Side-chain replacements in a minibinder directed against a bacterial phosphoribosyltransferase

Target sequence: MFTVRTRDNYKYFKLVHGKRDLVLSWKKGKSEFPQELYEQLVKVVERYFCGFDILTVPAPSFHDYSDNYPIWEIAKKVARDTGMEAKVLFPEKSGKTRKHYTGWRQKKVQDIKLGPGFFVLVIDDIVTTGNTMGITFEAILRKGSYPCGLVIT

Starting binder, 92 residues: MKKEVEAKRYPASDAYSNEPDPEKKIKEVIVYKVKDEIRGNYYIVVLNIASGSTITLIFNPKKKILILDVKQPDKKDKEYTFNLDAIIDLLD

The site comprised the target's N-terminal strand, a hydrophobic patch around Phe13 and Tyr48, and the loop following Tyr48. In the starting design, binder strand 6 paired its backbone with target Phe2, Val4 and Thr6. Strand 5 and its preceding loop lay across target Phe13, Phe52 and Phe119, while the binder's helix met Arg47 and Tyr48. All structures and outcomes here were predicted computationally, without experimental testing. Each mutant was made from, and compared with, the best binder so far, termed the incumbent.

The mutant combining L66Q and L84M was computed to be favorable and became the incumbent. In strand 5, Leu66 had rested on target Phe13, Tyr48 and Phe49, whereas Gln66 hydrogen-bonded to the backbone of Gly51 and lay against Phe119. Binder Ile65 took over the aromatic patch, and Lys64 gained hydrogen bonds to the target backbone at Glu46 and Arg47, suggesting that the segment had slid by one residue. In the helix, Met84 added target Phe13 to its predecessor's partners, Phe2 and Tyr48. Neither replacement could be credited alone.

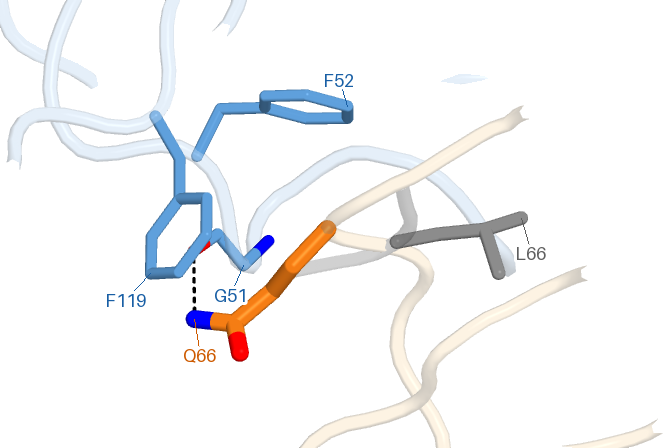
L66Q near target Gly51, Phe52 and Phe119, with the old binder laid onto the new pose (old side chain gray, new orange, target residues blue). These views use one predicted model apiece and draw its polar contacts as dashes; the text follows the consensus of the predictions, so the two can differ.

N18D with K78R was computed to be neutral, and the incumbent stayed. Loop residue Asp18 leaned more fully on target Met1, and Arg78 kept the strand pairing with target Thr6. That pairing used only backbone atoms, which may explain why exchanging basic side chains mattered little.

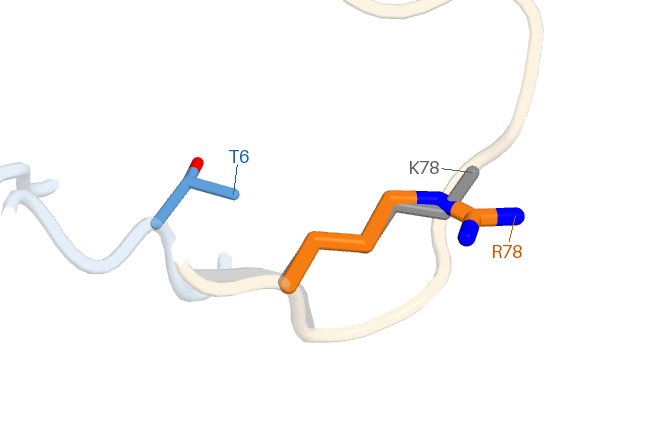
K78R beside target Thr6.

Together, I65W, D77S and D85E were computed to be strongly unfavorable. No reliable pose emerged, so the new contacts were unknown. Ile65 had fitted against target Phe13, Phe49 and Phe52, where tryptophan may have been too bulky. Serine could not reproduce the salt bridges from Asp77 to target Arg5 and Arg7, and glutamate lengthened the acid that had engaged Arg47 and Tyr48.

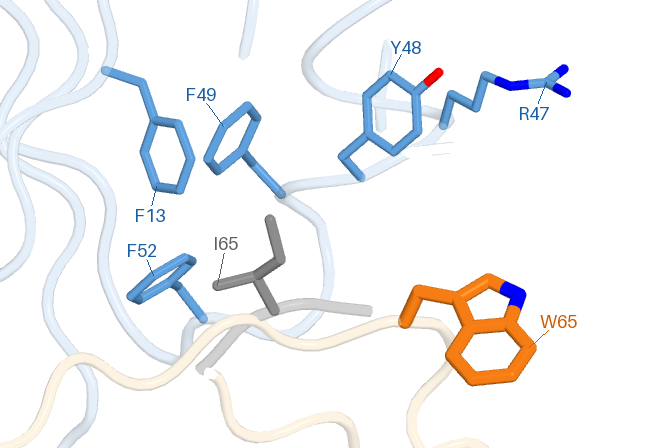
I65W laid onto the earlier design's pose, near target Phe13, Arg47, Tyr48, Phe49 and Phe52.

The pair N18Q and L68R was also computed to be strongly unfavorable. Leu68, in strand 5, had nestled among target Val4, Lys11, Tyr12, Phe13 and Cys148. Arg68 hydrogen-bonded to the Lys11 backbone but lost Cys148, and a positive charge probably suited this largely nonpolar recess poorly. Gln18 had no lasting contact, although Asn18 had only grazed the target.

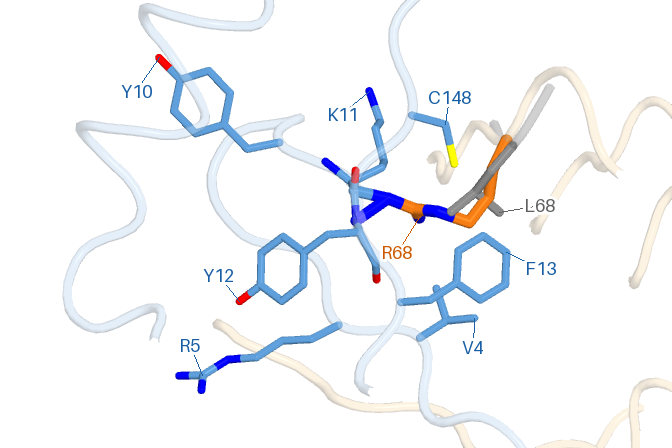
L68R among target Val4, Lys11, Tyr12, Phe13 and Cys148.

A mutant bearing K64R, Y80E and M84Q was computed to be unfavorable by a wide margin. Arg64 kept the hydrogen bond to the backbone of target Arg47 but lost that to Glu46. Gln84 left target Phe13 and bonded to the backbone of Met1 and Phe2, plausibly a poor trade for hydrophobic burial. Glu80 preserved the strand pairing with target Val4.

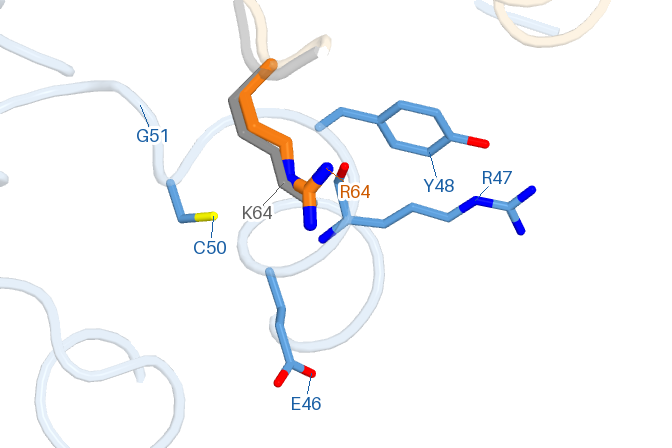
K64R near target Glu46, Arg47, Tyr48, Cys50 and Gly51.

N18M, I67H and Y80V were computed to make little difference, leaving the incumbent in place. In strand 5, His67 lay on target Phe119 and Tyr146 as isoleucine had, and Val80 remained paired with Val4. Met18 found no stable partner. Both strand positions appeared to accept quite different side chains.

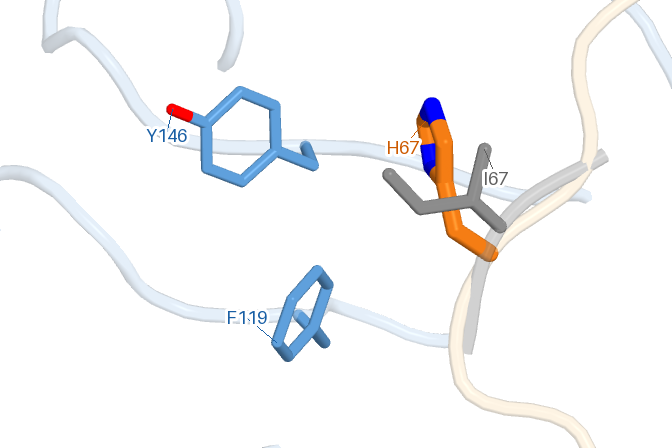
I67H against target Phe119 and Tyr146.

The combination of K75P, N83D and M84L was computed to be favorable and became the new incumbent, retaining Gln66. The restored Leu84 touched target Phe2, Phe13 and Tyr48, as methionine had. Asp83 stayed against target Met1, and loop position 75 had no persistent target contact before or after. The contacts did not explain the gain. Proline may have stiffened its loop, or aspartate may have stabilized the start of the adjoining helix.

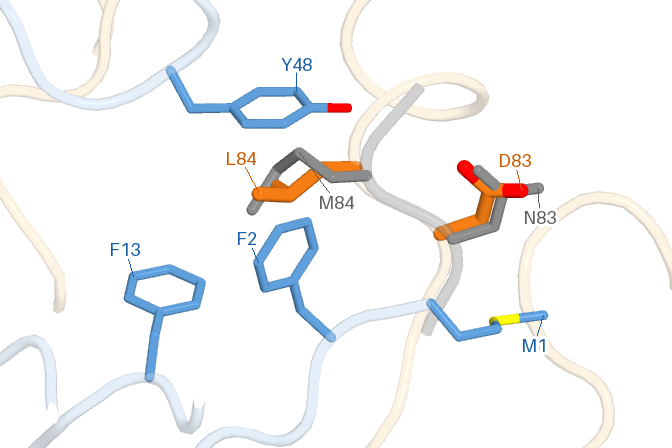
M84L and N83D with target Met1, Phe2, Phe13 and Tyr48.

For V70G, F82D and L84F, the outcome was computed to be strongly unfavorable. The complex could not be modelled with confidence. Val70 had contacted target Thr6 and Lys11, and Phe82 had covered Val4 while pairing with Phe2. Glycine and aspartate removed hydrophobic bulk and tend to form strands poorly, while phenylalanine may have crowded the aromatic patch that had held Leu84.

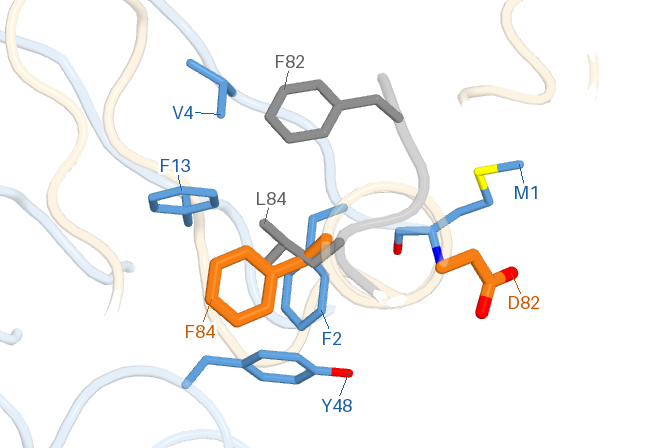
L84F and F82D laid onto the earlier design's pose, near target Phe2, Val4, Phe13 and Tyr48.

K78N with F82R was computed to be unfavorable. Both positions kept their strand pairing, and further hydrogen bonds formed to target Thr6. However, Arg82 no longer covered target Val4, and binder Leu68 lost Cys148. The added polar contacts apparently did not make up for the lost nonpolar packing.

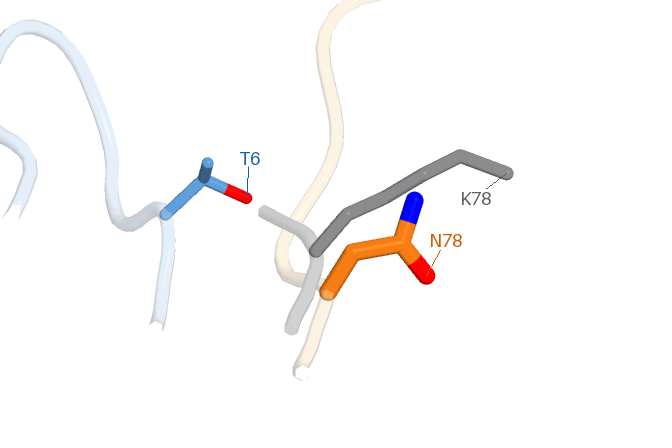
K78N beside target Thr6.

Introducing S17W and I67F was computed to be neutral, and neither was carried forward. Loop residue Trp17 settled against target Met1, which serine had only brushed, while binder Asp83 lost that contact. Phe67 kept target Phe119 and Tyr146, again suggesting room for a ring at this position.

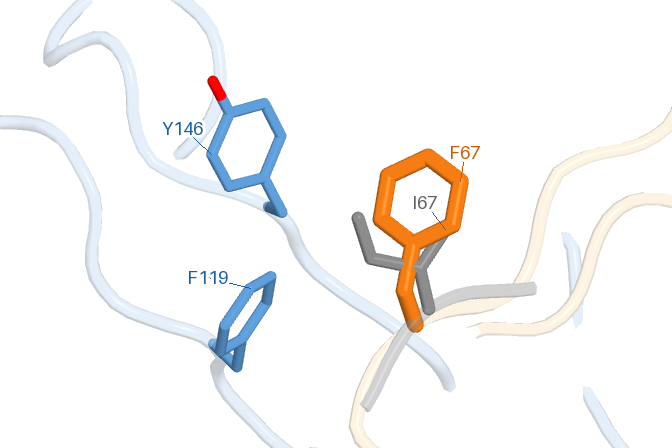
I67F against target Phe119 and Tyr146.

The mutant with Y16K, I67G and E79D was computed to be unfavorable. Gly67 gave up target Phe119 and Tyr146 and scarcely reached Phe52, so a tolerant position may still have needed a side chain. In strand 6, the shorter Asp79 formed its salt bridge with target Arg5, whereas Glu79 had reached Lys14. Position 16 remained marginal, near target Met1.

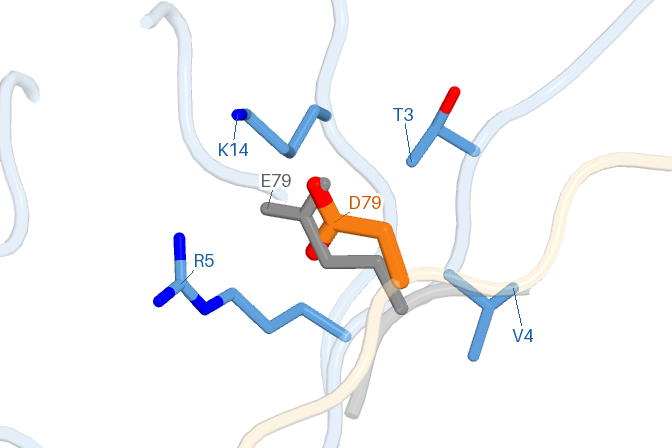
E79D near target Thr3, Val4, Arg5 and Lys14.

N60H, V70A and D85N were computed to be markedly unfavorable. The pose shifted, and binder Lys64 lost its hydrogen bonds to the backbone of target Glu46 and Arg47. Asn85 still hydrogen-bonded to target Arg47 and Tyr48 but could not form a salt bridge, which may have loosened the helix's hold. Loop residue His60 met target Phe119, and Ala70 retained Thr6 and Lys11.

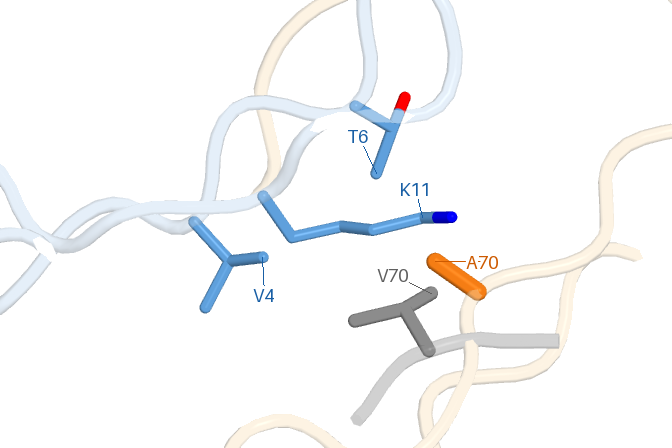
V70A near target Val4, Thr6 and Lys11.

Combining Y80L, F82N and I88M was computed to be strongly unfavorable. No dependable pose was obtained. Tyr80 and Phe82 had paired with target Val4 and Phe2, and Ile88 had rested on Tyr48 from the helix. Since valine had been tolerated at position 80, the polar replacement of Phe82 was a likelier cause than the loss of tyrosine, though Met88 could also have contributed.

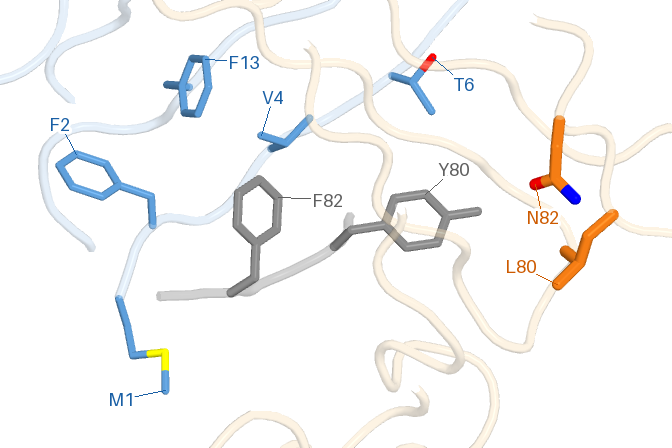
F82N and Y80L laid onto the earlier design's pose, near target Phe2, Val4, Thr6 and Phe13.

E79R with L84F was computed to be unfavorable. Arg79 still lay on target Thr3 and Arg5, but forfeited the Lys14 salt bridge and placed a positive charge among basic residues. Phe84 added target Phe49 to the partners of leucine, while binder Ile67 lost Tyr146 and Leu68 lost Cys148. The larger ring may have nudged strand 5 away.

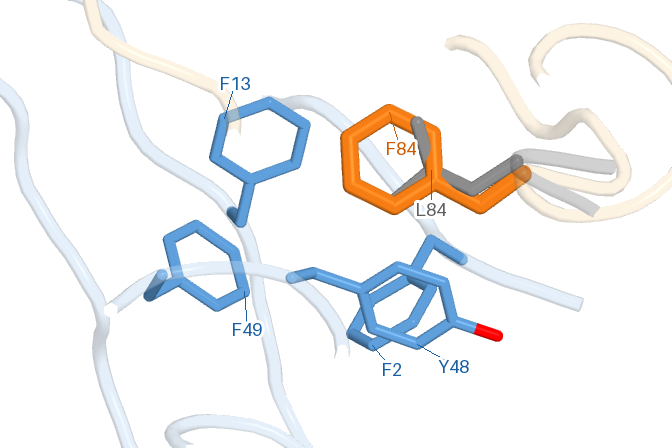
L84F among target Phe2, Phe13, Tyr48 and Phe49.

The replacements K63I, F82H and L84N were computed to be strongly unfavorable. The pose was too uncertain to assign contacts. Loop residue Lys63 had had no regular partner, whereas Phe82 and Leu84 had together covered target Val4, Phe2, Phe13 and Tyr48. Making both more polar probably undermined this hydrophobic center.

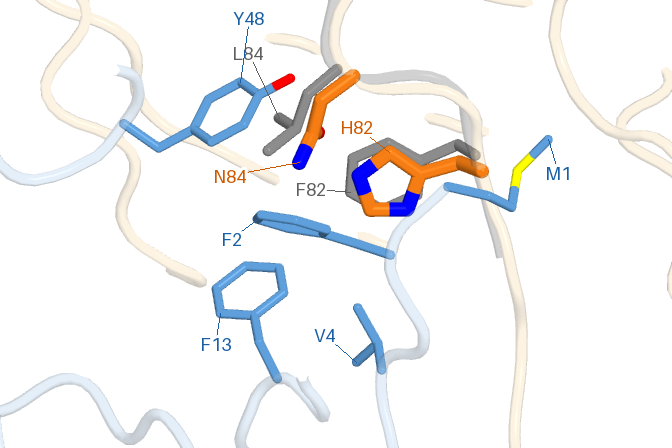
F82H and L84N near target Met1, Phe2, Val4, Phe13 and Tyr48.

A mutant carrying K64A, V70I and I88L was computed to be heavily unfavorable. Ile70 and Leu88 kept their predecessors' partners, but Ala64, unable to hydrogen-bond through its side chain, moved to target Gly51, Phe52 and Phe119. Binder Ile65 lost Phe49 and Phe52, and Gln66 lost its bond to Gly51. This suggested that lysine had helped hold the loop in register.

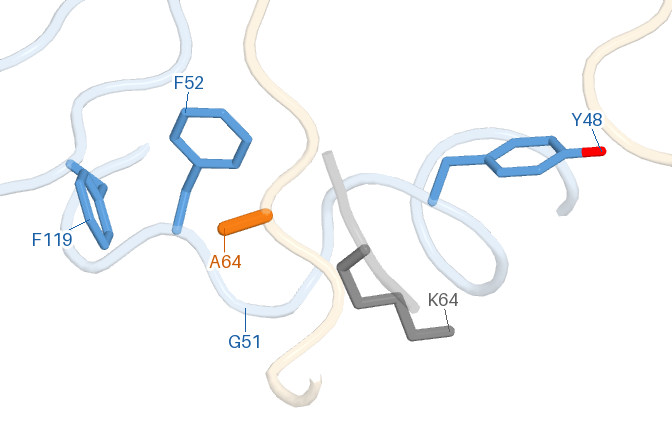
K64A near target Tyr48, Gly51, Phe52 and Phe119, with the old binder laid onto the new pose.

S17P with L68M was computed to be unfavorable. Pro17 rested on target Met1, and Met68 kept all of leucine's partners, so the contacts offered no clear explanation. Methionine's flexibility, or a constraint imposed on the loop by proline, may have been responsible.

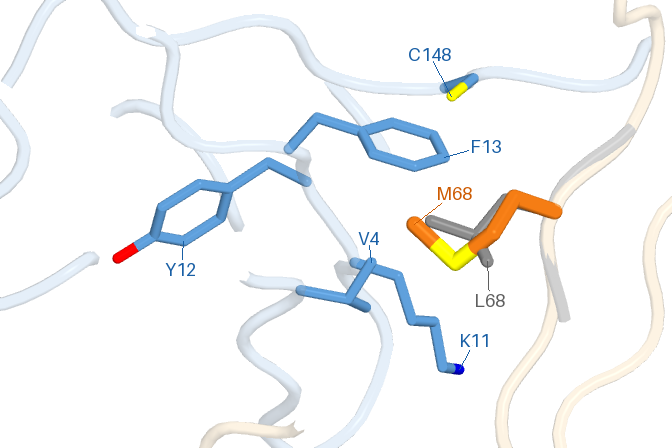
L68M among target Val4, Lys11, Tyr12, Phe13 and Cys148.

K64E and L68W together were computed to be strongly unfavorable. Glu64 stayed beside target Cys50 and Gly51, but a carboxylate cannot donate the hydrogen bonds that lysine had made to the backbone of Glu46 and Arg47. Trp68 kept leucine's partners, yet binder Leu84 lost target Phe13, perhaps because the bulky ring crowded the patch.

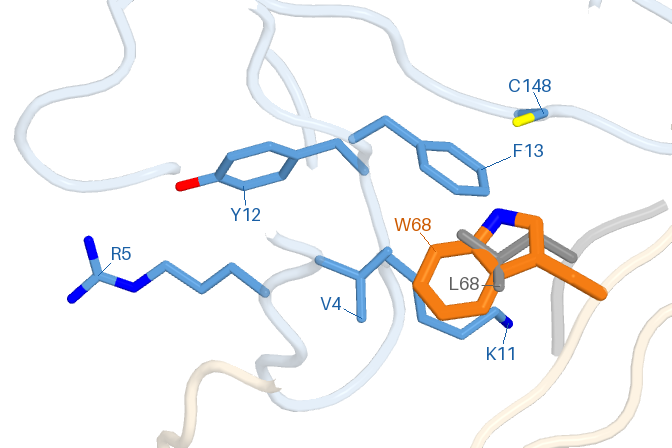
L68W among target Val4, Lys11, Tyr12, Phe13 and Cys148.

The best design overall carried L66Q, K75P and N83D, with position 84 back at leucine. It was computed to be far more favorable than the start, and its interface was predicted with confidence.

Final binder: MKKEVEAKRYPASDAYSNEPDPEKKIKEVIVYKVKDEIRGNYYIVVLNIASGSTITLIFNPKKKIQILDVKQPDPKDKEYTFDLDAIIDLLD

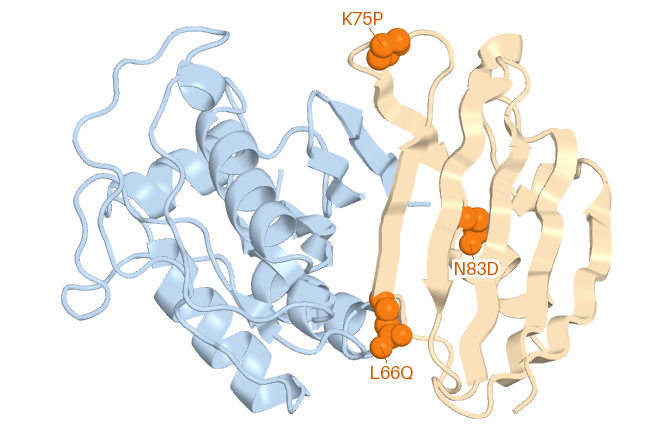
The final complex, with the target pale blue, the binder pale orange and side chains differing from the start as orange spheres.

For this target, the predictions favored a binder strand paired with the N-terminal strand, beside a closely fitted hydrophobic center, although grouped replacements left each position's role an inference. Binder Phe82 covered target Val4, and Ile65, Leu68 and Leu84 surrounded Phe13, with Ile88 on Tyr48. Aliphatic side chains of moderate size suited positions 65, 68 and 84, and position 84 also accepted methionine. Around this center, the predictions favored Lys64 and Gln66 for hydrogen bonds to the target backbone, and acidic residues at 77, 79 and 85 facing target Arg5, Arg7, Lys14 and Arg47. Position 67 accepted isoleucine, histidine or phenylalanine, and positions 78 and 80, which bound through their backbones, allowed some variation. The predictions argued against polar or charged residues at 68, 82 and 84, large rings at 65, 68 and 84, glycine in strand 5, and giving up Lys64 or Asp85.